# Side-chain changes in a minibinder against a Bacillota ArsR-type protein

The surface that the binder covered was largely helical, with serines, threonine and valine set among arginines, and it extended onto neighbouring strands and loops. It belongs to an HTH arsR-type domain-containing protein from Bacillota, and the sequence used may represent just one domain. The binder, 79 residues long, met it with two helices.

Target sequence: METNNEGGNKLIEILKALADETRLRILAQIIKNEMCVCEIEECLQLTQSNASRHLTVLRRAGILESYKNAQWTYYKISKEFISENKELYDYIIKKIKQLPCYETDCANFDSCRNQDLCIQNINLK

Starting binder sequence: NVEELKKEVELYEDSVALTLENLRNYRLVFENAIKENGGSEESKKKVEKARKKFVESIYDFLEDVYMFLQKREELEAAQ

Co-folded model of the target and the binder:
């Protein structure tokens, strides 16, 4: 019985992607709002390389999807992930609000987003 | 094992592409801030912030490339 990349491997990839505090912190904020990569870096105080690797893990697992808006890459929760993993998603939403860092991250993010990080300038061309 | 290393190399390659995109974008932001600087305190703060982000993007891109090359060497050694 060789179910290579179907149900078993996909679930394992999802669980591996979720088993990281930084990735859960990223998810907690993206669930609230779609955001560009620079917001994630600045507001969660990650280096760009560190943020890039975490986002790539989440995207390759199918939890996030990305799109370009002007010159910036934006991330949102995959609608396919939600529909195919409804019970898991509901559990994640409930539990991420219980993370010790959640309230601090939300406060930092609200303050940080007021700084006009990713949207500027290129649209002026 | 080799298969896991192949997946890691692909992950770092994707990550490098993203940090390269960030570097290019922050360069444009910095150049635009310089062009639009009329001497106001607000304009000077924008230039300084954009400069710092651009310099940071250079270091972060290089770090990502270094990690990618390291993983590629690990994969090559395992084969």

All structures and outcomes described here came from a structural model and, although plausible, have not been verified by experiment. In each round, a script changed the best design so far, and the result was compared with that design.

## The Q48–R53 stretch of the target and the rim near Q71

The first round combined T19Q in the binder's first helix with D64L in its second, and produced a far better predicted binder. T19 had rested against target S49, whereas the longer glutamine hydrogen-bonded to target Q48 and S52 and packed on Q48. L64 gave up the aspartate's salt bridge to target R53 and lay against S49 and R53 instead. Nearby, binder N22 gained contacts with target V37 and S52, and binder S15 moved its hydrogen bonding from target S52 to T56. The extra polar reach may have helped, but the two changes could not be judged separately. Both were carried forward.

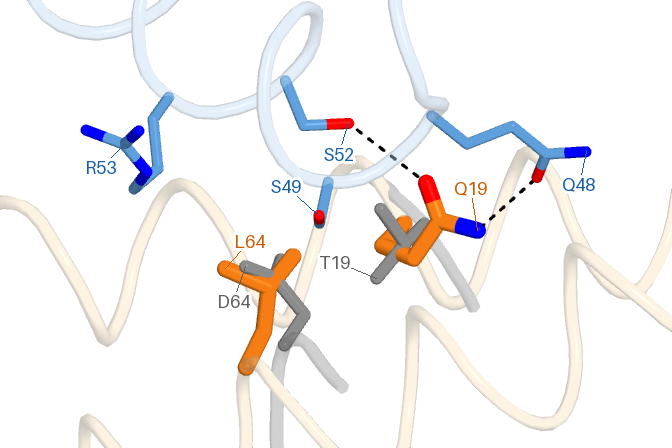
T19Q and D64L beside target Q48, S49, S52 and R53, with old side chains in gray, new ones in orange and target residues in blue. Throughout, dashed lines are the polar contacts of just the one model drawn; the text goes by what most predictions agree on, which may be fewer bonds.

L28M, in the first helix, left predicted binding about the same. The leucine had no steady contact in this design, and the methionine reached target Q71. Touching a flexible polar side chain at the rim apparently offered little, and L28 stayed.

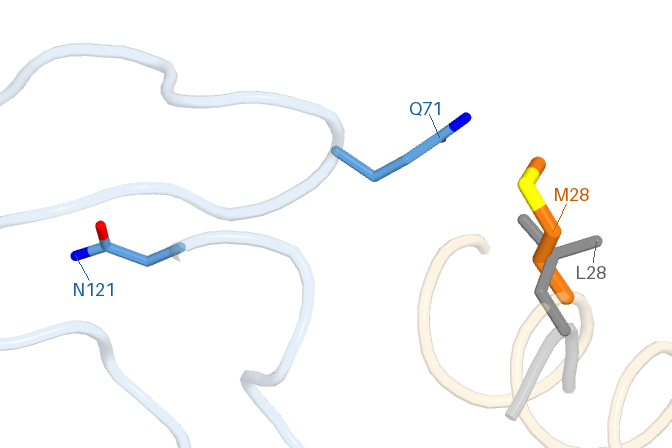
L28M with target Q71 and N121.

With E56H, in the second helix, the design became a far poorer predicted binder. The glutamate had packed on target Q48 and hydrogen-bonded to its backbone. The variant could not be placed reliably on the target, so its contacts were unknown, although a rigid ring may have been a poor substitute for the flexible carboxylate side chain.

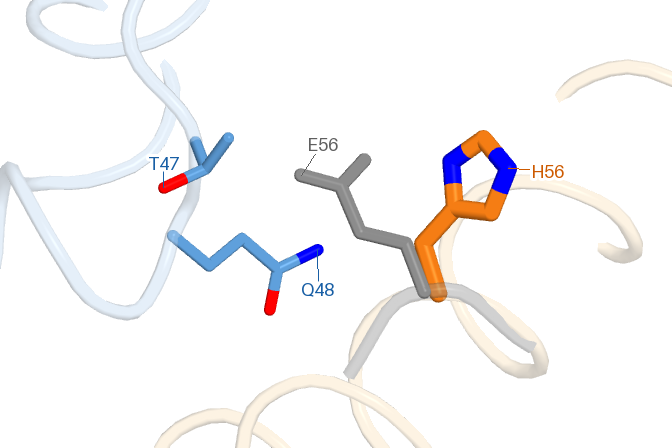
E56H with target T47 and Q48.

The fourth round paired K7E with the reversion Q19T and gave a far poorer predicted binder. Position 7 lost its salt bridge to target E13, and the short threonine only grazed target Q48, S49 and S52. Binder N22 also lost its hydrogen bond to target S52, and binder E56 its hold on Q48. A weakened polar network was a plausible cause, though the charge reversal could also have contributed.

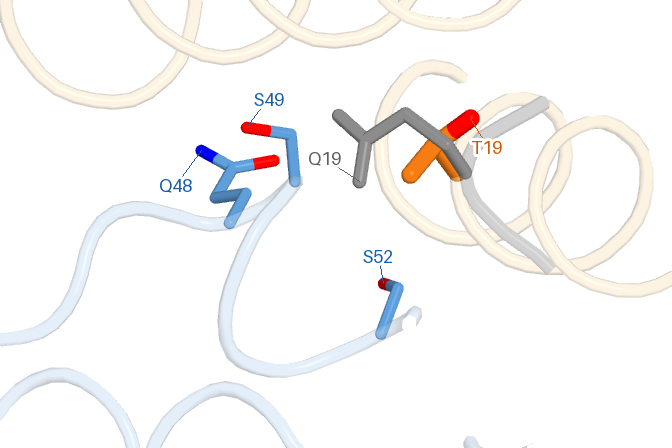
Q19T with target Q48, S49 and S52.

S15D, in the first helix, made a far poorer predicted binder. Like the serine, the aspartate packed on target R53 and hydrogen-bonded to T56, and it added a salt bridge to R53. However, binder N22 came away from target V37, and binder D60 from target Q48. A larger, charged group here may have shifted the binder at a cost that the salt bridge could not repay.

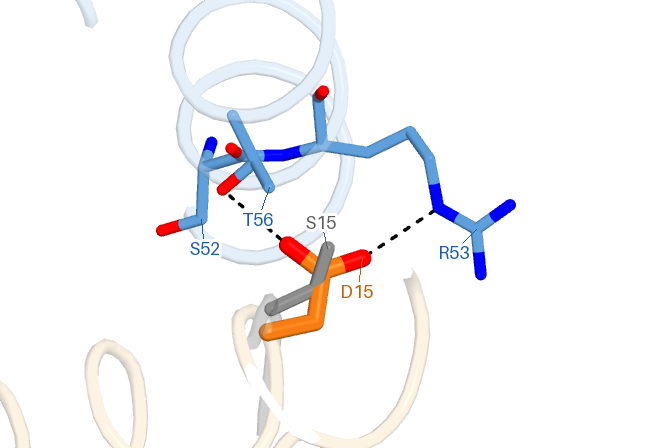
S15D with target S52, R53 and T56.

A poorer predicted binder resulted from K53H in the second helix. The histidine kept a backbone hydrogen bond to target Q48, but the salt bridge to target E42 became a hydrogen bond. Binder E56 lost contact with Q48, while binder E4 gained a salt bridge to target K16. A long, reliably positive side chain seemed to suit this acidic spot better than a mostly neutral ring.

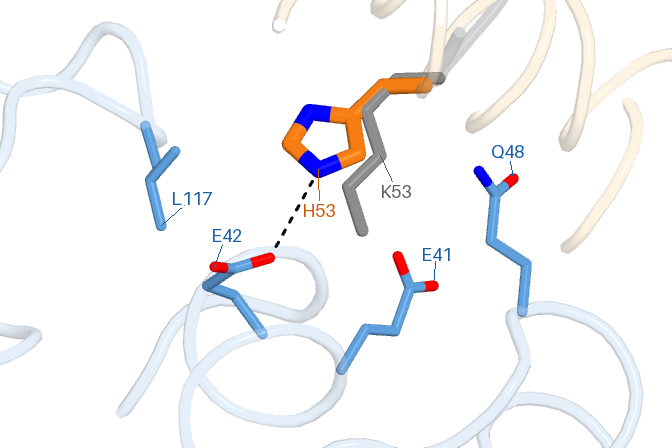
K53H with target E41, E42, Q48 and L117.

E63Q, further along that helix, also yielded a poorer predicted binder. The glutamate had hydrogen-bonded to target S49, which the glutamine scarcely reached. As the two are similar in size, the difference probably lay in the carboxylate being a stronger acceptor for the serine hydroxyl.

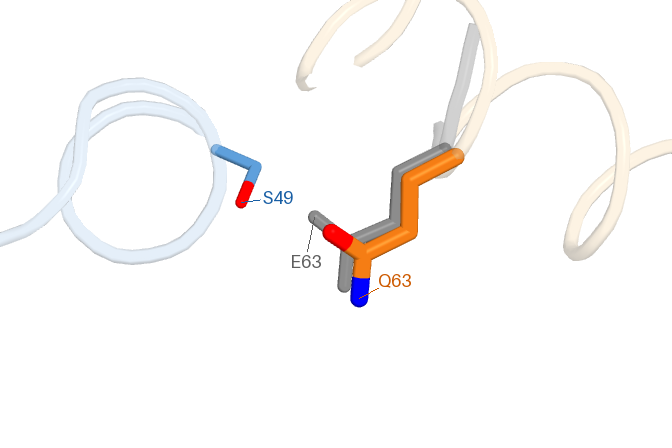
E63Q with target S49.

## The T56–R60 patch and the edges of the site

In the eighth round, L11I in the first helix gave a better predicted binder. The leucine had packed on target T56 and V57. The isoleucine retained only V57, while binder E10 came to lie against target R60. Branching closer to the backbone may have seated the helix more snugly. I11 was carried forward.

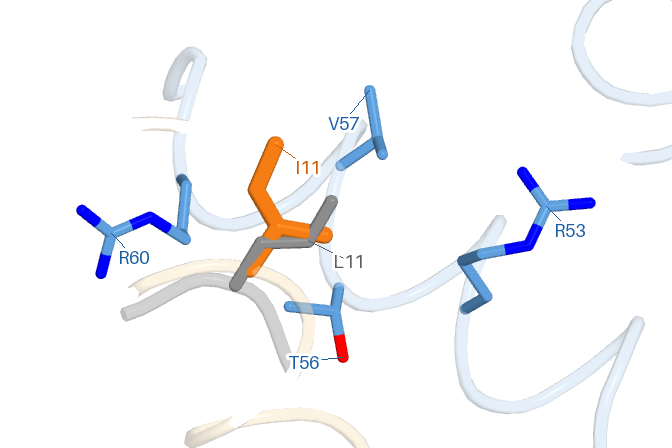
L11I with target R53, T56, V57 and R60.

I11M and D14N together produced a far poorer predicted binder. The methionine made only glancing contact with target T56 and V57, and the neutral asparagine lost the aspartate's salt bridges to target R59 and R60. Binder S15 and L64 gained packing on target R53, evidently too little to compensate. Either change, or both, could have been responsible.

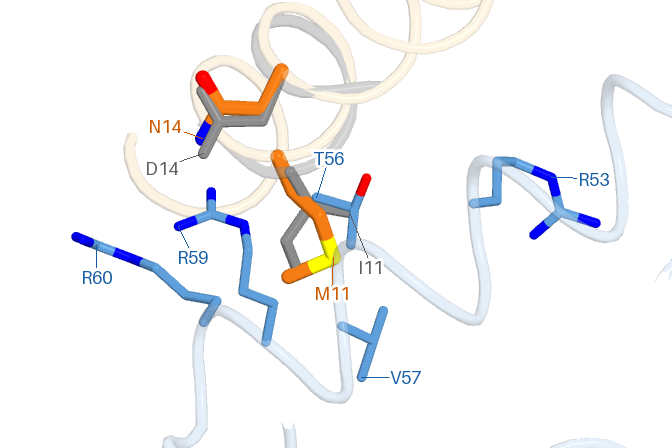
I11M and D14N with target R53, T56, V57, R59 and R60.

When L28M was tried again, now alongside I11, the design was neither a better nor a poorer predicted binder. Methionine once more touched target Q71 where leucine had no lasting partner, and it was not retained.

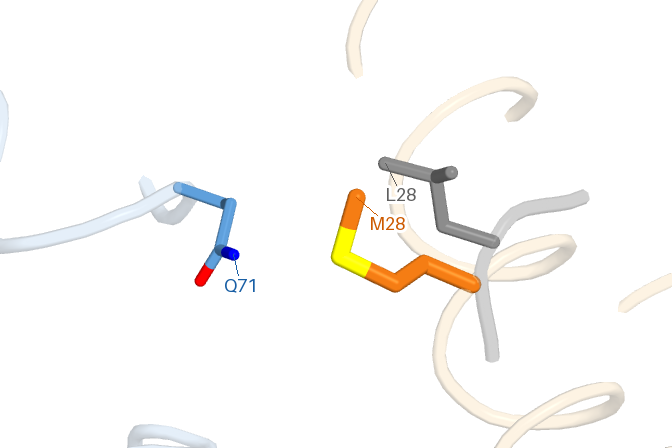
L28M with target Q71.

E21Q, in the first helix, made little difference to predicted binding. The glutamine kept the hydrogen bond to target T73 but lost the salt bridge to K68 on the target's strands. That ion pair may have been worth little because water competes for exposed charges. E21 remained.

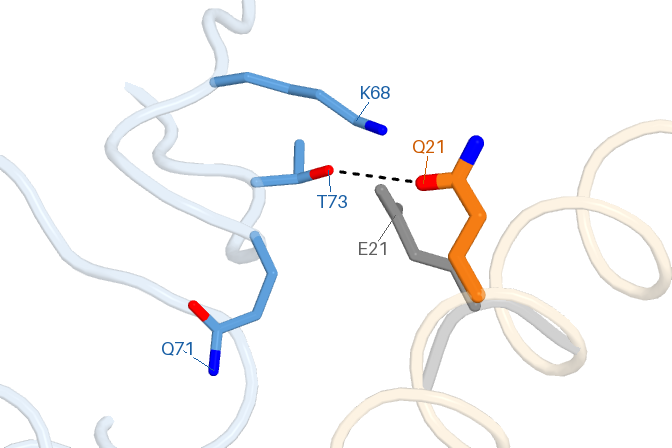
E21Q with target K68, Q71 and T73.

Combining D14L with E21Q gave a comparable predicted binder, which was not adopted. L14 packed on target T56 in place of the salt bridges to R59 and R60, and Q21 only brushed target K68 and Q71. Binder I11 gained packing on target R60, and binder K53 a salt bridge to target E41. Charge at position 14 was therefore dispensable here, perhaps because the new contacts made up for it.

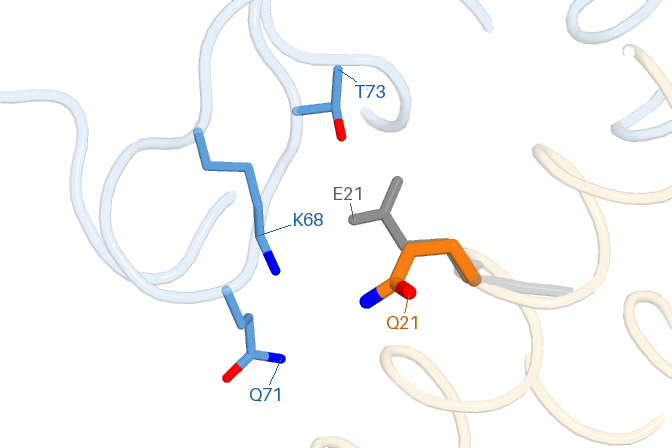
E21Q with target K68, Q71 and T73.

The change E13R, in the binder's first helix, led to a better predicted binder. The glutamate had no steady contact, and the arginine sat near target R60, where like charges would normally repel. The contacts did not explain the gain. R13 was carried forward.

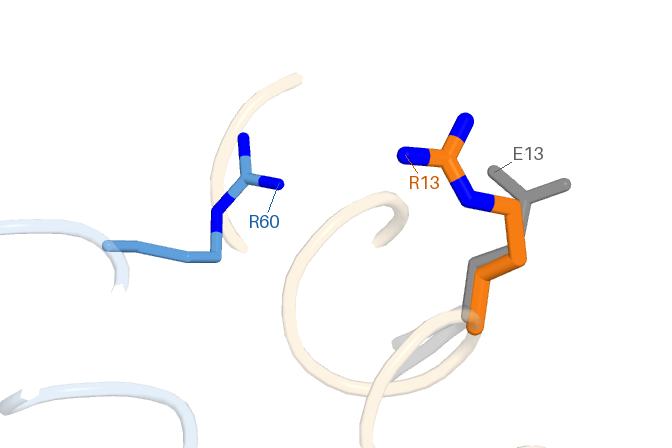
Binder change E13R with target R60.

## Positions along both binder helices

Round fourteen joined S15G with E56D, and the result was a far poorer predicted binder. Glycine removed the hydroxyl that had hydrogen-bonded to target T56. Position 56 of the binder, by then only marginally in touch with target Q48, remained so as aspartate. The visible loss was thus at position 15, but both glycine and aspartate tend to weaken helices, and neither change was tested alone.

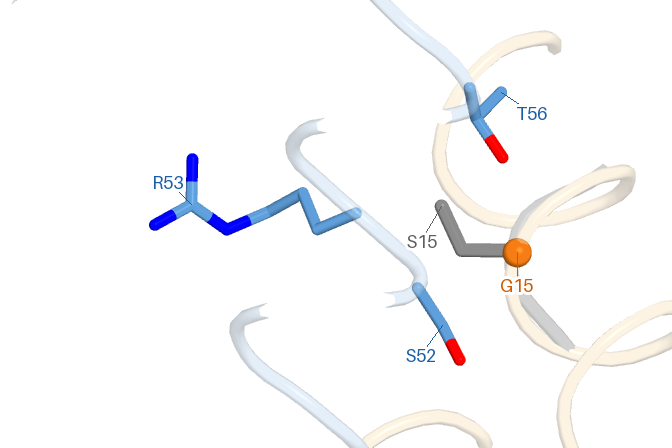
S15G with target S52, R53 and T56.

I11R made the design a poorer predicted binder. The arginine spread over target T56, V57 and R60, where isoleucine had touched only V57, and binder S15 and L64 gained packing on target R53. Yet binder E10 lost its packing on target R60, and binder N22 its hydrogen bond to target S52. A long cation probably fitted badly on a small nonpolar patch flanked by arginines.

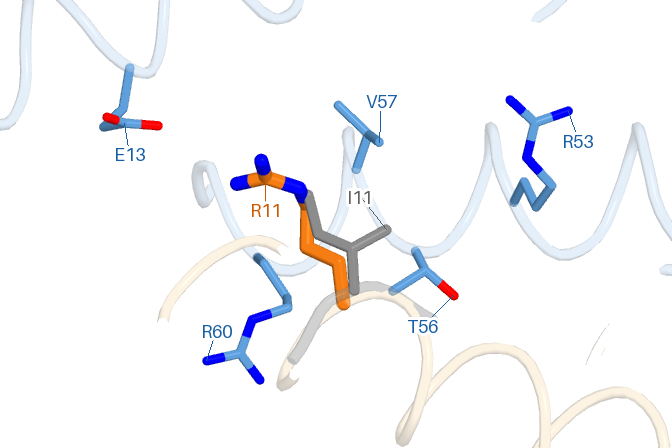
I11R with target E13, R53, T56, V57 and R60.

Predicted binding was essentially unchanged by K46R in the second helix. Neither side chain made steady contact with the target and the charge was preserved, so the lack of effect was unsurprising. The lysine stayed.

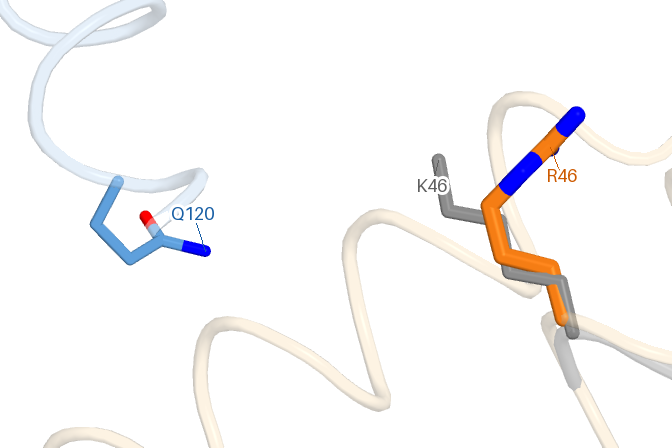
K46R with target Q120.

From I11F came a far poorer predicted binder. The ring packed on target R53 and T56 as well as V57, and binder L18 and L64 picked up contacts. However, binder Y12 lost its packing on target R53, and the salt bridges from binder D14 to target R59 and from binder E4 to target K16 disappeared. As with arginine, the bulkier residue appeared to touch more of the target while displacing useful interactions.

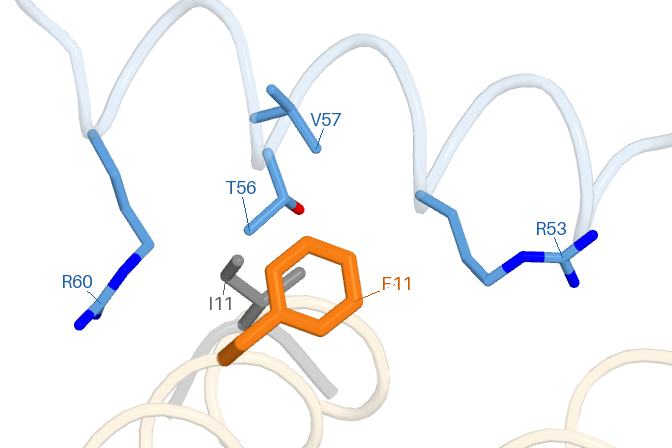
I11F with target R53, T56, V57 and R60.

Repeated on the design carrying R13, E21Q again gave an equivalent predicted binder. The glutamine preserved packing on target K68 without the salt bridge, further suggesting that this charge mattered little. It was not kept.

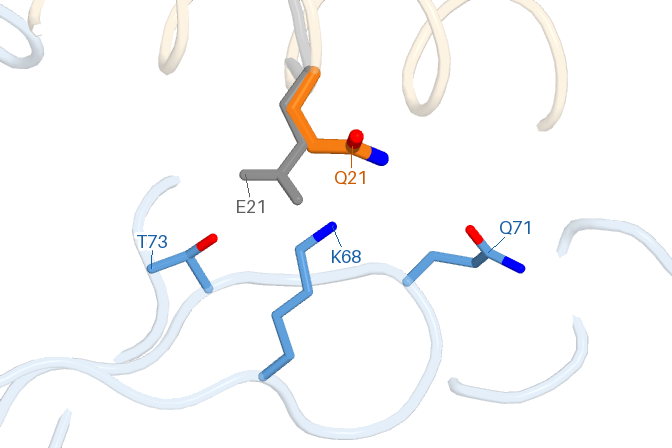
E21Q with target K68, Q71 and T73.

K7E with D60A produced about as good a predicted binder as the best design so far, and was not adopted. E7 faced target E13 with a like charge instead of a salt bridge. In the second helix, A60 still packed on target Q48 and S49 but lost the aspartate's hydrogen bonds to their backbone, and binder Q19 lost its packing on Q48. Tolerance of K7E here suggested that Q19T had caused most of the loss in the fourth round, although the backgrounds differed.

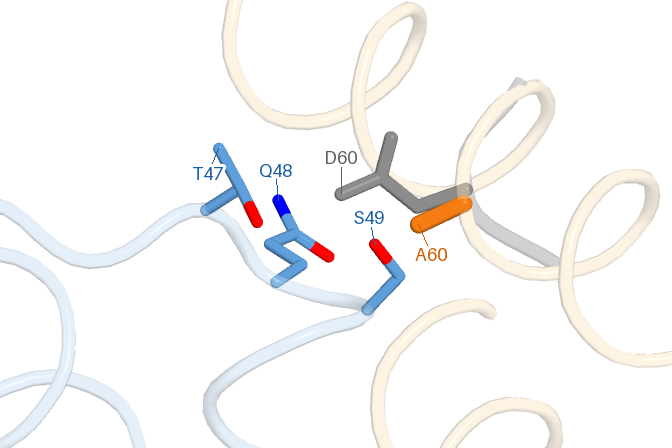
D60A with target T47, Q48 and S49.

## The interface as a whole

The best design overall arose in round thirteen and carried L11I, E13R, T19Q and D64L. It was a far better predicted binder than the starting design, with a confidently modelled interface.

Final binder sequence: NVEELKKEVEIYRDSVALQLENLRNYRLVFENAIKENGGSEESKKKVEKARKKFVESIYDFLELVYMFLQKREELEAAQ

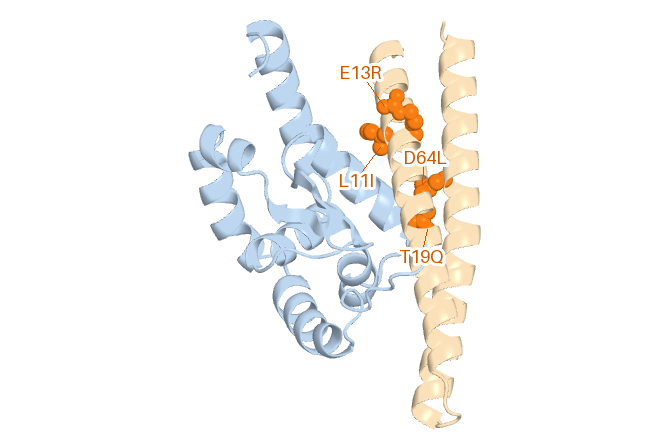
The final complex, with the target in pale blue, the binder in pale orange and side chains that differ from the start as orange spheres.

The predictions favored a polar network around target Q48, S49 and S52, supplied by binder Q19, N22 and E63. L64 packed beside it, although its benefit was never separated from that of Q19. They also favored a small hydroxyl at binder position 15 facing target T56, a compact branched hydrophobe at 11 against target V57, and lysine at 53 opposite target E42. Glutamate was the safest choice at binder position 56, and arginine was preferred to glutamate at 13 for unclear reasons.

Binder positions 21, 28 and 46 tolerated the substitutions tried, as did 7, 14 and 60 in particular pairs. The predictions argued against bulky or positive residues at binder position 11, aspartate at 15, histidine at 53 or 56, and a neutral amide at 63. On this surface, an added contact was a poor bargain when it disturbed the fit of the residues around it.